# Designing a minibinder against a MazG-like protein

The target is a MazG-like nucleotide pyrophosphohydrolase family protein from Alphaproteobacteria.

Target sequence: MREAAAEQVDQEILEEKAASLTRAGRRVETALKAIRAYDAGEQPDADRGELLDEAARAVWALLIQRELCGFRDEKRTIEQYDIPRDVMVRVGRI

Starting binder sequence: SEETLLRLLDRLPIEPHQKDVFALYVSLKANPRLREILKRRGNRRFRAEILEIADTIKDAIENDPDVDVPPEAKREFLAFYEEVKREVAQ

Here is the predicted structure of the unmutated complex.
Amino acid sequence: MREAAAEQVDQEILEEKAASLTRAGRRVETALKAIRAYDAGEQPDADRGELLDEAARAVWALLIQRELCGFRDEKRTIEQYDIPRDVMVRVGRI
Amino acid sequence: SEETLLRLLDRLPIEPHQKDVFALYVSLKANPRLREILKRRGNRRFRAEILEIADTIKDAIENDPDVDVPPEAKREFLAFYEEVKREVAQ
């Protein structure tokens, strides 16, 4: 009985883990693309500080989702997503 | 093997979030307890997403001249790909 209930919860958690990981990863990709567009002069009205803050929030959320999936290597995440240092120094700050 | 498939991701031109989702699937298949849960109908969308990512990887390995994958890694991926296709078809 407890084993069957645990399996049902694991199934629901797995689907939610996959969807959350996709959403968090895409959020980081979108945020970093916005910074690159700004640095290329394509976003003249944007505020770079706000773009950095959004990217840092997205990275923080991604690191949480990766940890929930059993991935605990922050260095690998930075390399995989090509996260700039000026984003990383903001991660975990409000 | 699990390690070979995960290392393959480093050389692929797929999106970073797709690498994360693929790595999750590979890790779950390697765990005997979780492997059976992965096959359930409640995870059909997840398996379909994995097949879409796998299709992209296969195309890159076969057709992208900038993708340089050792022949052994290619063979392991193609065996894995056929396994994924069978699982999605069920």

All structures and outcomes here are computed predictions, untested by experiment.

## N43→G

Our model suggests that N43→G hinders recognition of the target relative to the baseline, the best design so far. Binder N43 sits in a loop and rests against target L14. Glycine gives up that contact and only grazes target E15. Binder R44 and R45 gain backbone hydrogen bonds with target E15, but these apparently do not make up for the missing side chain. The starting design remains the baseline.

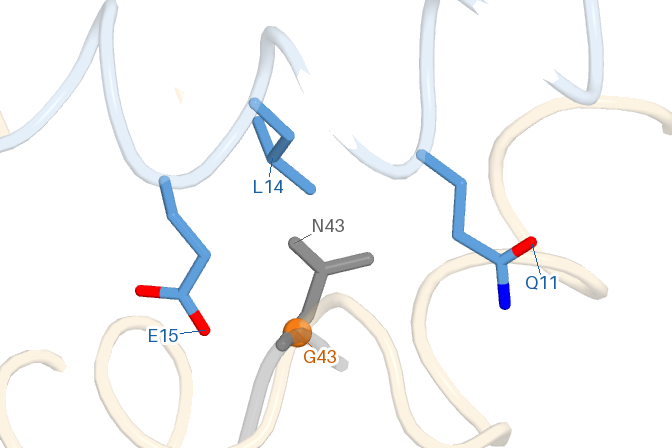
N43→G near target Q11, L14 and E15, with the old side chain in gray, the new one in orange and target residues in blue. The close-ups each come from a single predicted structure, whose polar contacts are dashed; the discussion ignores those that don't recur across predictions.

## E15→P + N43→Y

The predicted affinity of the E15→P + N43→Y variant comes out behind the baseline. Proline removes a loop charge that lies close to the like-charged target E29, and tyrosine spreads over target Q11, L14 and E15. Both look helpful, yet binder P16, K19 and D20 each lose an interaction with target Q80. Either replacement could be responsible, and neither is kept.

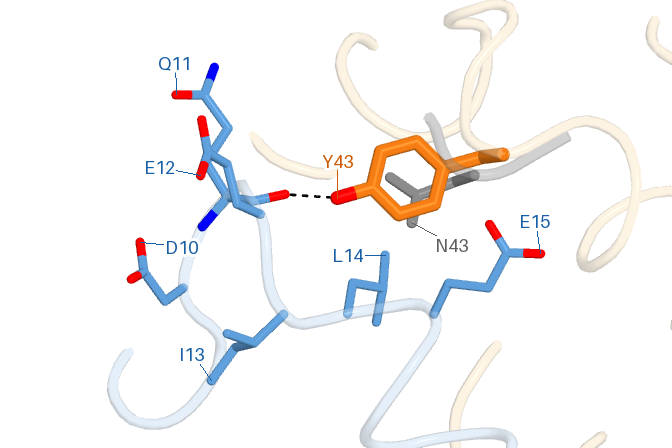
N43→Y beside the target stretch from D10 to E15.

## L38→Y

Incorporating L38→Y is predicted to reduce affinity sharply. Binder L38, in helix 3, only brushes target L14, and tyrosine finds no lasting contact. Binder L24 meanwhile loses target C69, and binder N43 loses target L14. The larger ring may disturb the binder's own packing, shifting residues that do reach the target. Leucine stays.

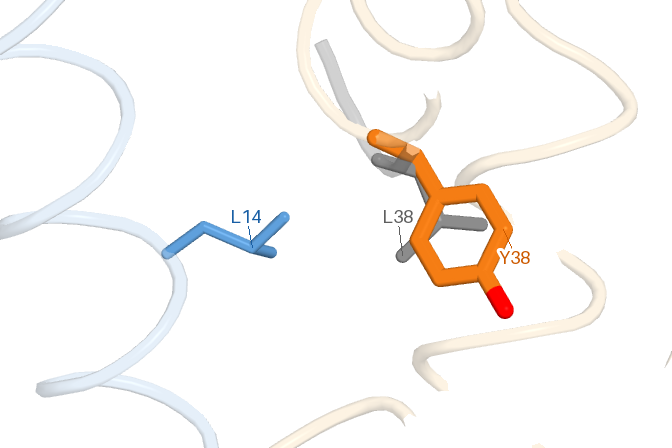
L38→Y shown with target L14.

## H17→W + D20→L

The H17→W + D20→L variant is expected to bind far worse, and the model cannot place it reliably on the target. Both positions lie in binder helix 2. H17 fits against target G25, R26 and E29 and hydrogen-bonds with E29 and Y81. Binder D20 forms a salt bridge with target R66 and hydrogen bonds with target Q80 and Y81. Tryptophan adds bulk and leucine removes polarity, but their effects cannot be separated here. Both are discarded.

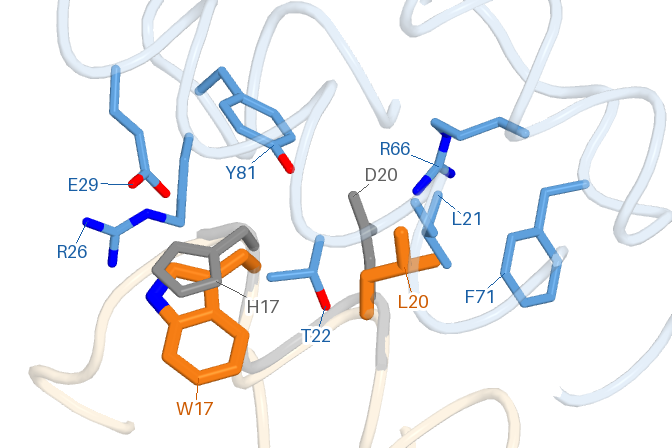
H17→W + D20→L laid onto the earlier design's pose, with target residues including R26, E29, R66 and Y81.

## R40→E

Our model suggests that R40→E has little effect on recognition. Reversing this loop charge breaks the binder's salt bridge with target E7, while contact with target Q11 survives. That bridge seems to contribute little, as is common for ion pairs exposed to water. The baseline is unchanged.

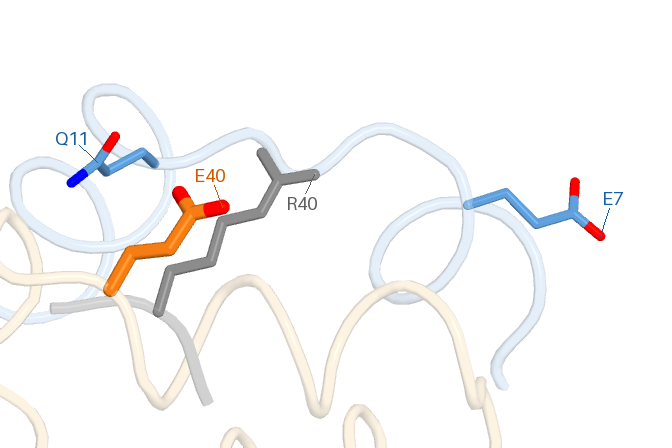
R40→E beside target E7 and Q11.

## V21→A

Set against the baseline, the V21→A variant falls behind in computed affinity. Binder V21, in helix 2, nestles against target T22, which the shorter alanine hardly reaches. A new hydrogen bond from binder N43 to the backbone of target E15 does not appear to repay the lost packing. Valine is retained.

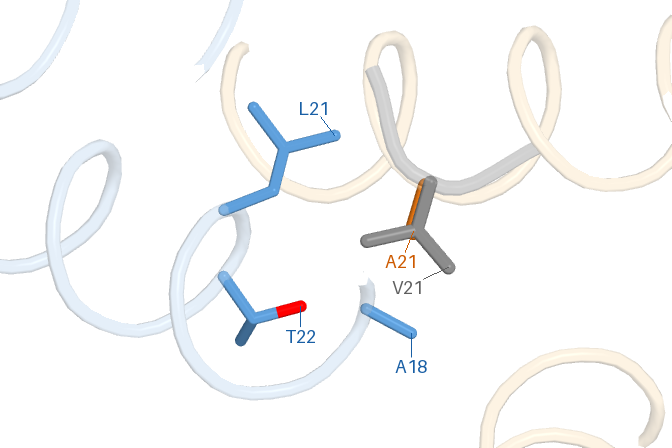
V21→A with target A18, L21 and T22.

## H17→Y

Incorporating H17→Y is expected to lower affinity greatly, and no dependable binding arrangement emerges. With binder D20 intact, this variant shows that changing position 17 alone can undo the modelled interface. Tyrosine is probably too long for the space by target G25 and R26, and unable to reproduce histidine's hydrogen bond to target E29. Histidine stays.

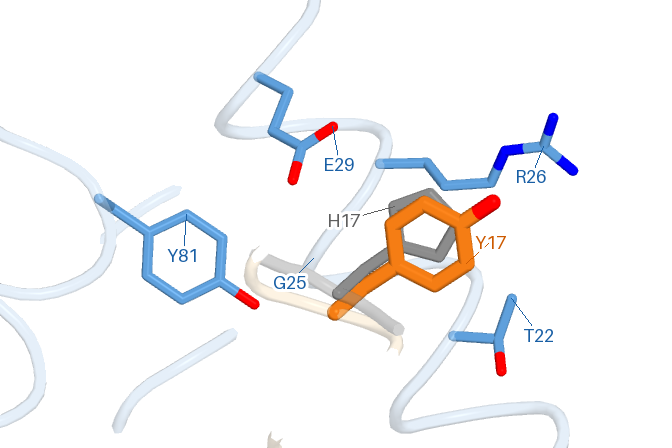
H17→Y with target T22, G25, R26, E29 and Y81.

## E49→Q + V88→A

The E49→Q + V88→A variant is predicted to bind the target better. At binder position 49, in helix 4, glutamine preserves the hydrogen bond to target T22 while removing a charge. Position 88, in helix 5, has no persistent target contact with either side chain.

Elsewhere, binder E2 pairs with target R2, binder I37 reaches target L14, and binder N43 bonds to the backbone of target E15, while binder L24 loses target A18 and L21. A neutral amide may be easier to accommodate beside target T22, but neither replacement can be credited alone. Both enter the baseline.

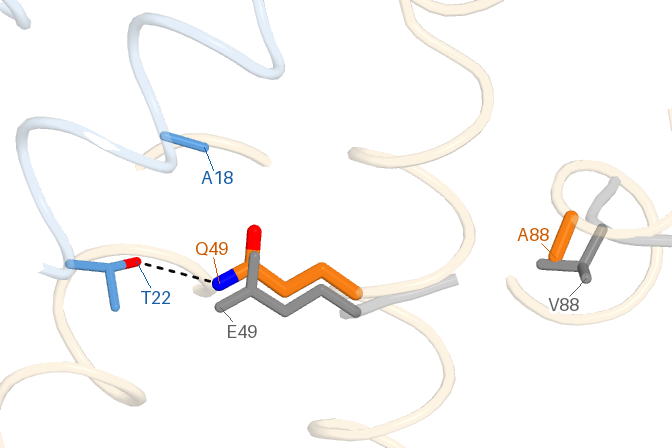
E49→Q + V88→A, shown with target A18 and T22.

## D20→N

Our model suggests that D20→N severely hinders recognition, leaving the binder's placement uncertain. Asparagine is nearly the size of aspartate, but it cannot form the salt bridge with target R66, and it offers target Q80 and Y81 a different pattern of hydrogen-bond donors and acceptors. The carboxylate itself therefore seems to matter, and D20 is kept.

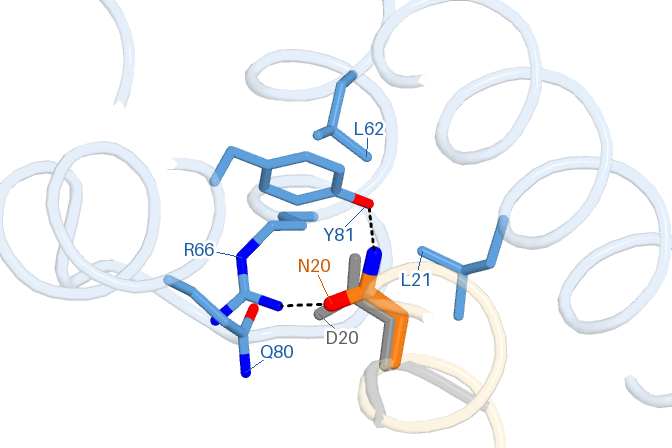
D20→N with target L21, L62, R66, Q80 and Y81.

## H17→Q

In predicted affinity, the H17→Q variant trails the baseline. Glutamine still lies against target G25 and R26, touches T22 and bonds to the backbone of G25. However, the hydrogen bonds to target E29 and Y81 disappear, as does the one from binder Q49 to target T22. A flexible polar side chain seems better tolerated than tyrosine, without replacing histidine's network. The variant is set aside.

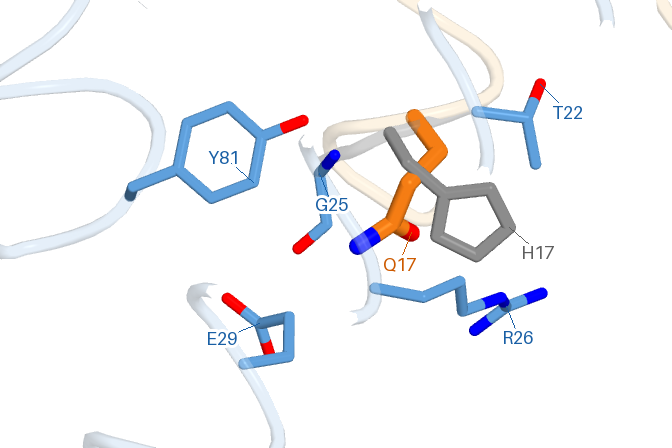
H17→Q with target T22, G25, R26, E29 and Y81.

## N43→F

Incorporating N43→F is predicted to weaken binding. In the current baseline, binder N43 hydrogen-bonds to the backbone of target L14 and E15. Phenylalanine covers target Q11, L14 and E15 but loses those bonds, and binder I37 slips off target L14. Together with the glycine result, this suggests that the loop is best served by a small polar side chain. Asparagine remains.

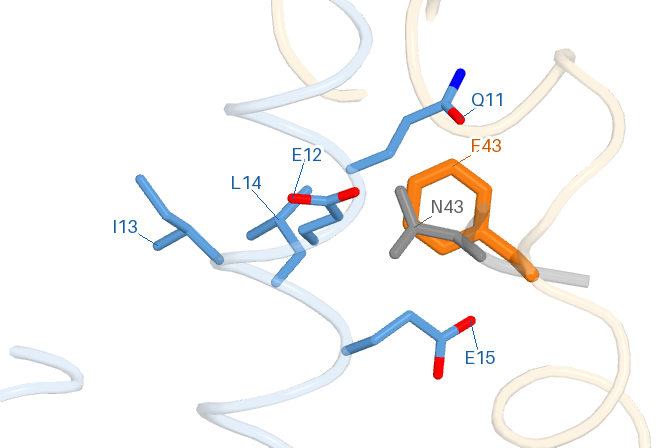
N43→F beside the target stretch from Q11 to E15.

## K19→E + F46→Y

The K19→E + F46→Y variant is expected to bind much more weakly, and the model settles on no credible complex. In the baseline, binder K19 leans on target Q80, and binder F46, in helix 4, covers target L14 and A18. Glutamate reverses a charge next to binder D20, while tyrosine brings a hydroxyl to a nonpolar contact. Either could be costly, and both are dropped.

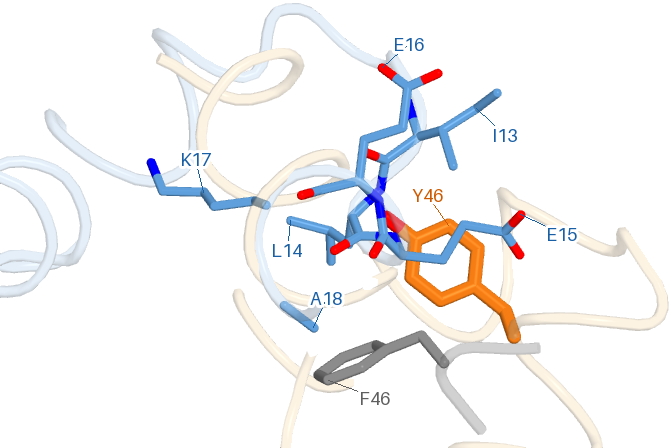
F46→Y laid onto the earlier design's pose, beside target I13 through A18.

## L28→I

Our model suggests that L28→I enhances recognition. Both side chains at this helix 2 position touch target L14, so the visible differences lie elsewhere. Binder V21 gains contact with target T22, and binder L24 recovers target A18 and L21, although binder F46 leaves target L14 and binder E2 loses its salt bridge. Isoleucine branches closer to the backbone and may seat the helix more snugly. It joins the baseline.

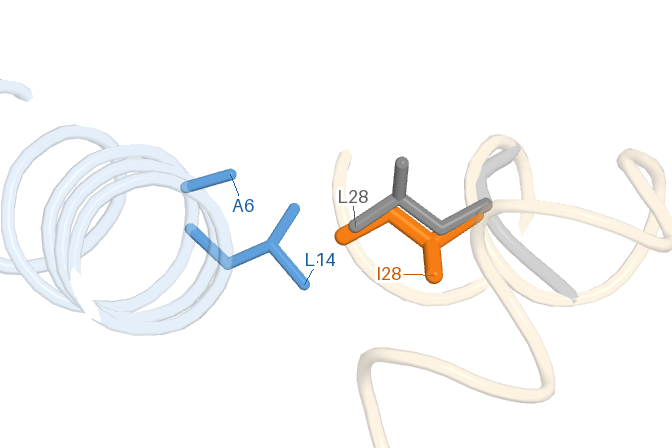
L28→I with target A6 and L14.

## L24→D

The computed affinity of the L24→D variant comes out far behind the baseline, with no trustworthy placement on the target. Binder L24, in helix 2, occupies a largely nonpolar patch formed by target K17, A18, L21 and C69. Aspartate probably sacrifices that packing while forcing a charge away from water, a cost that the nearby lysine does not seem to offset. The replacement is rejected.

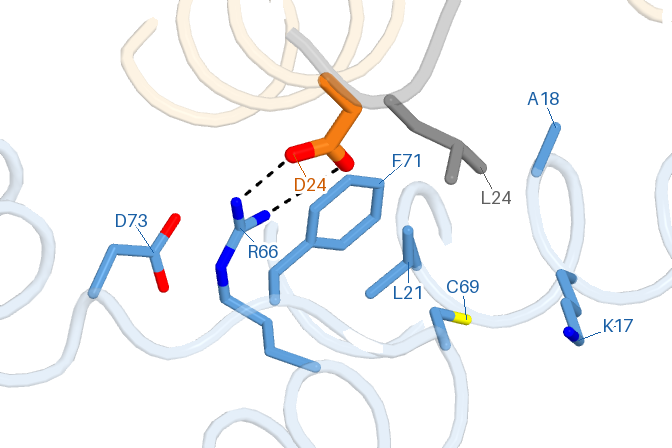
L24→D among target residues including K17, A18, L21, C69 and F71.

## L38→S + F46→D

Incorporating L38→S + F46→D is predicted to reduce affinity. Serine only skims target Q11. Aspartate gives up phenylalanine's contact with target A18 and places a negative charge near target E15, while binder I37 loses target L14. Repulsion and weaker nonpolar packing are both plausible causes, although the two replacements cannot be judged separately. Neither is carried forward.

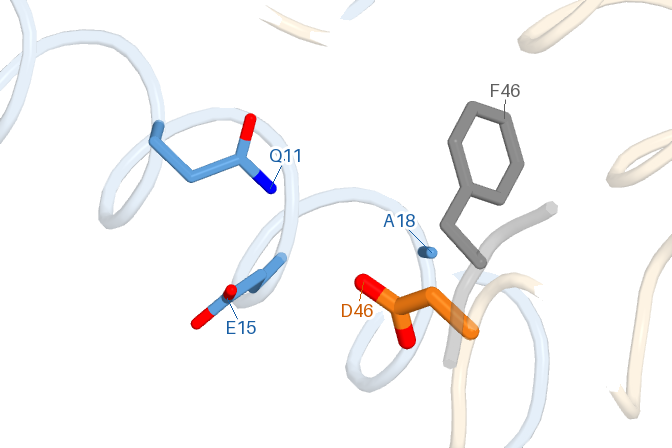
F46→D with target Q11, E15 and A18.

## L24→Y

The L24→Y variant is expected to bind more tightly. Tyrosine keeps the contacts with target K17, A18 and C69 and extends to target F71. It gives up target L21, which binder V21 now picks up. Read alongside the aspartate result, this suggests that the patch rewards a broad, uncharged surface and has room for an aromatic ring. Y24 becomes part of the baseline.

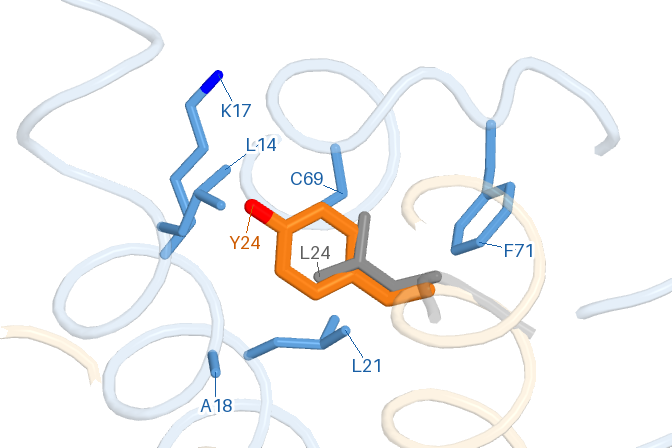
L24→Y with target L14, K17, A18, L21, C69 and F71.

## R45→S

Our model suggests that R45→S leaves recognition about the same. Binder R45, in helix 4, has only slight contact with target E15, whereas serine hydrogen-bonds to it. The new bond brings no clear benefit, perhaps because it merely replaces bonds to water. The baseline keeps arginine.

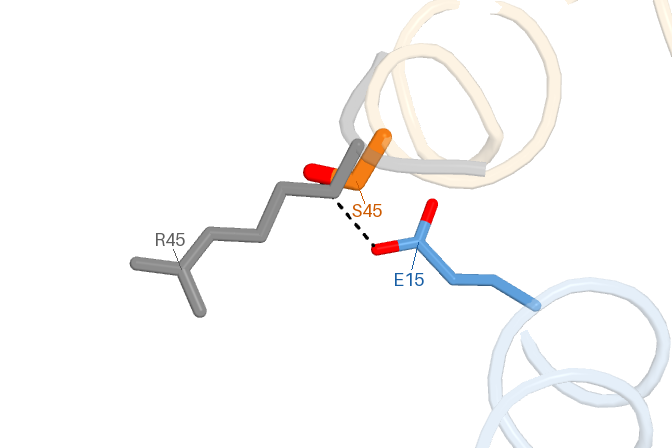
R45→S beside target E15.

## What this target wants from a binder

The best design carries L24→Y + L28→I + E49→Q + V88→A. It is predicted to bind far better than the starting design, and its interface is modelled with confidence.

Best binder sequence: SEETLLRLLDRLPIEPHQKDVFAYYVSIKANPRLREILKRRGNRRFRAQILEIADTIKDAIENDPDVDVPPEAKREFLAFYEEVKREAAQ

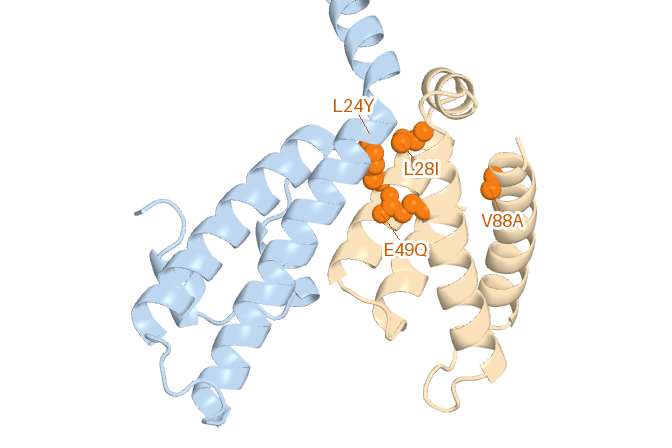
The final complex, with the target in pale blue, the binder in pale orange and side chains that differ from the start as orange spheres.

The predictions favor an interface carried by binder helix 2, with a precise polar anchor at one end. Position 17 prefers histidine, which fits against target G25 and R26 and bonds to E29. Position 20 calls for aspartate, which engages target R66, Q80 and Y81. Further along the helix, the predictions favor packing: valine at 21 against target L21 and T22, tyrosine at 24 reaching target F71, and isoleucine at 28 against target L14.

Outside that helix, the favored design keeps asparagine at 43, bonded to the target backbone, and leucine at 38, possibly for structural support. It also has phenylalanine at 46 over target A18 and glutamine at 49 by target T22, although neither position is varied alone. The charges at binder positions 40 and 45 appear to matter little.

The predictions argue against tyrosine at binder positions 17 or 38, neutralizing position 20, shrinking position 21, placing a negative charge at 24, and putting glycine or phenylalanine at 43. Extra bulk is favored only where the target seems to have room for it, as in the patch beside its F71.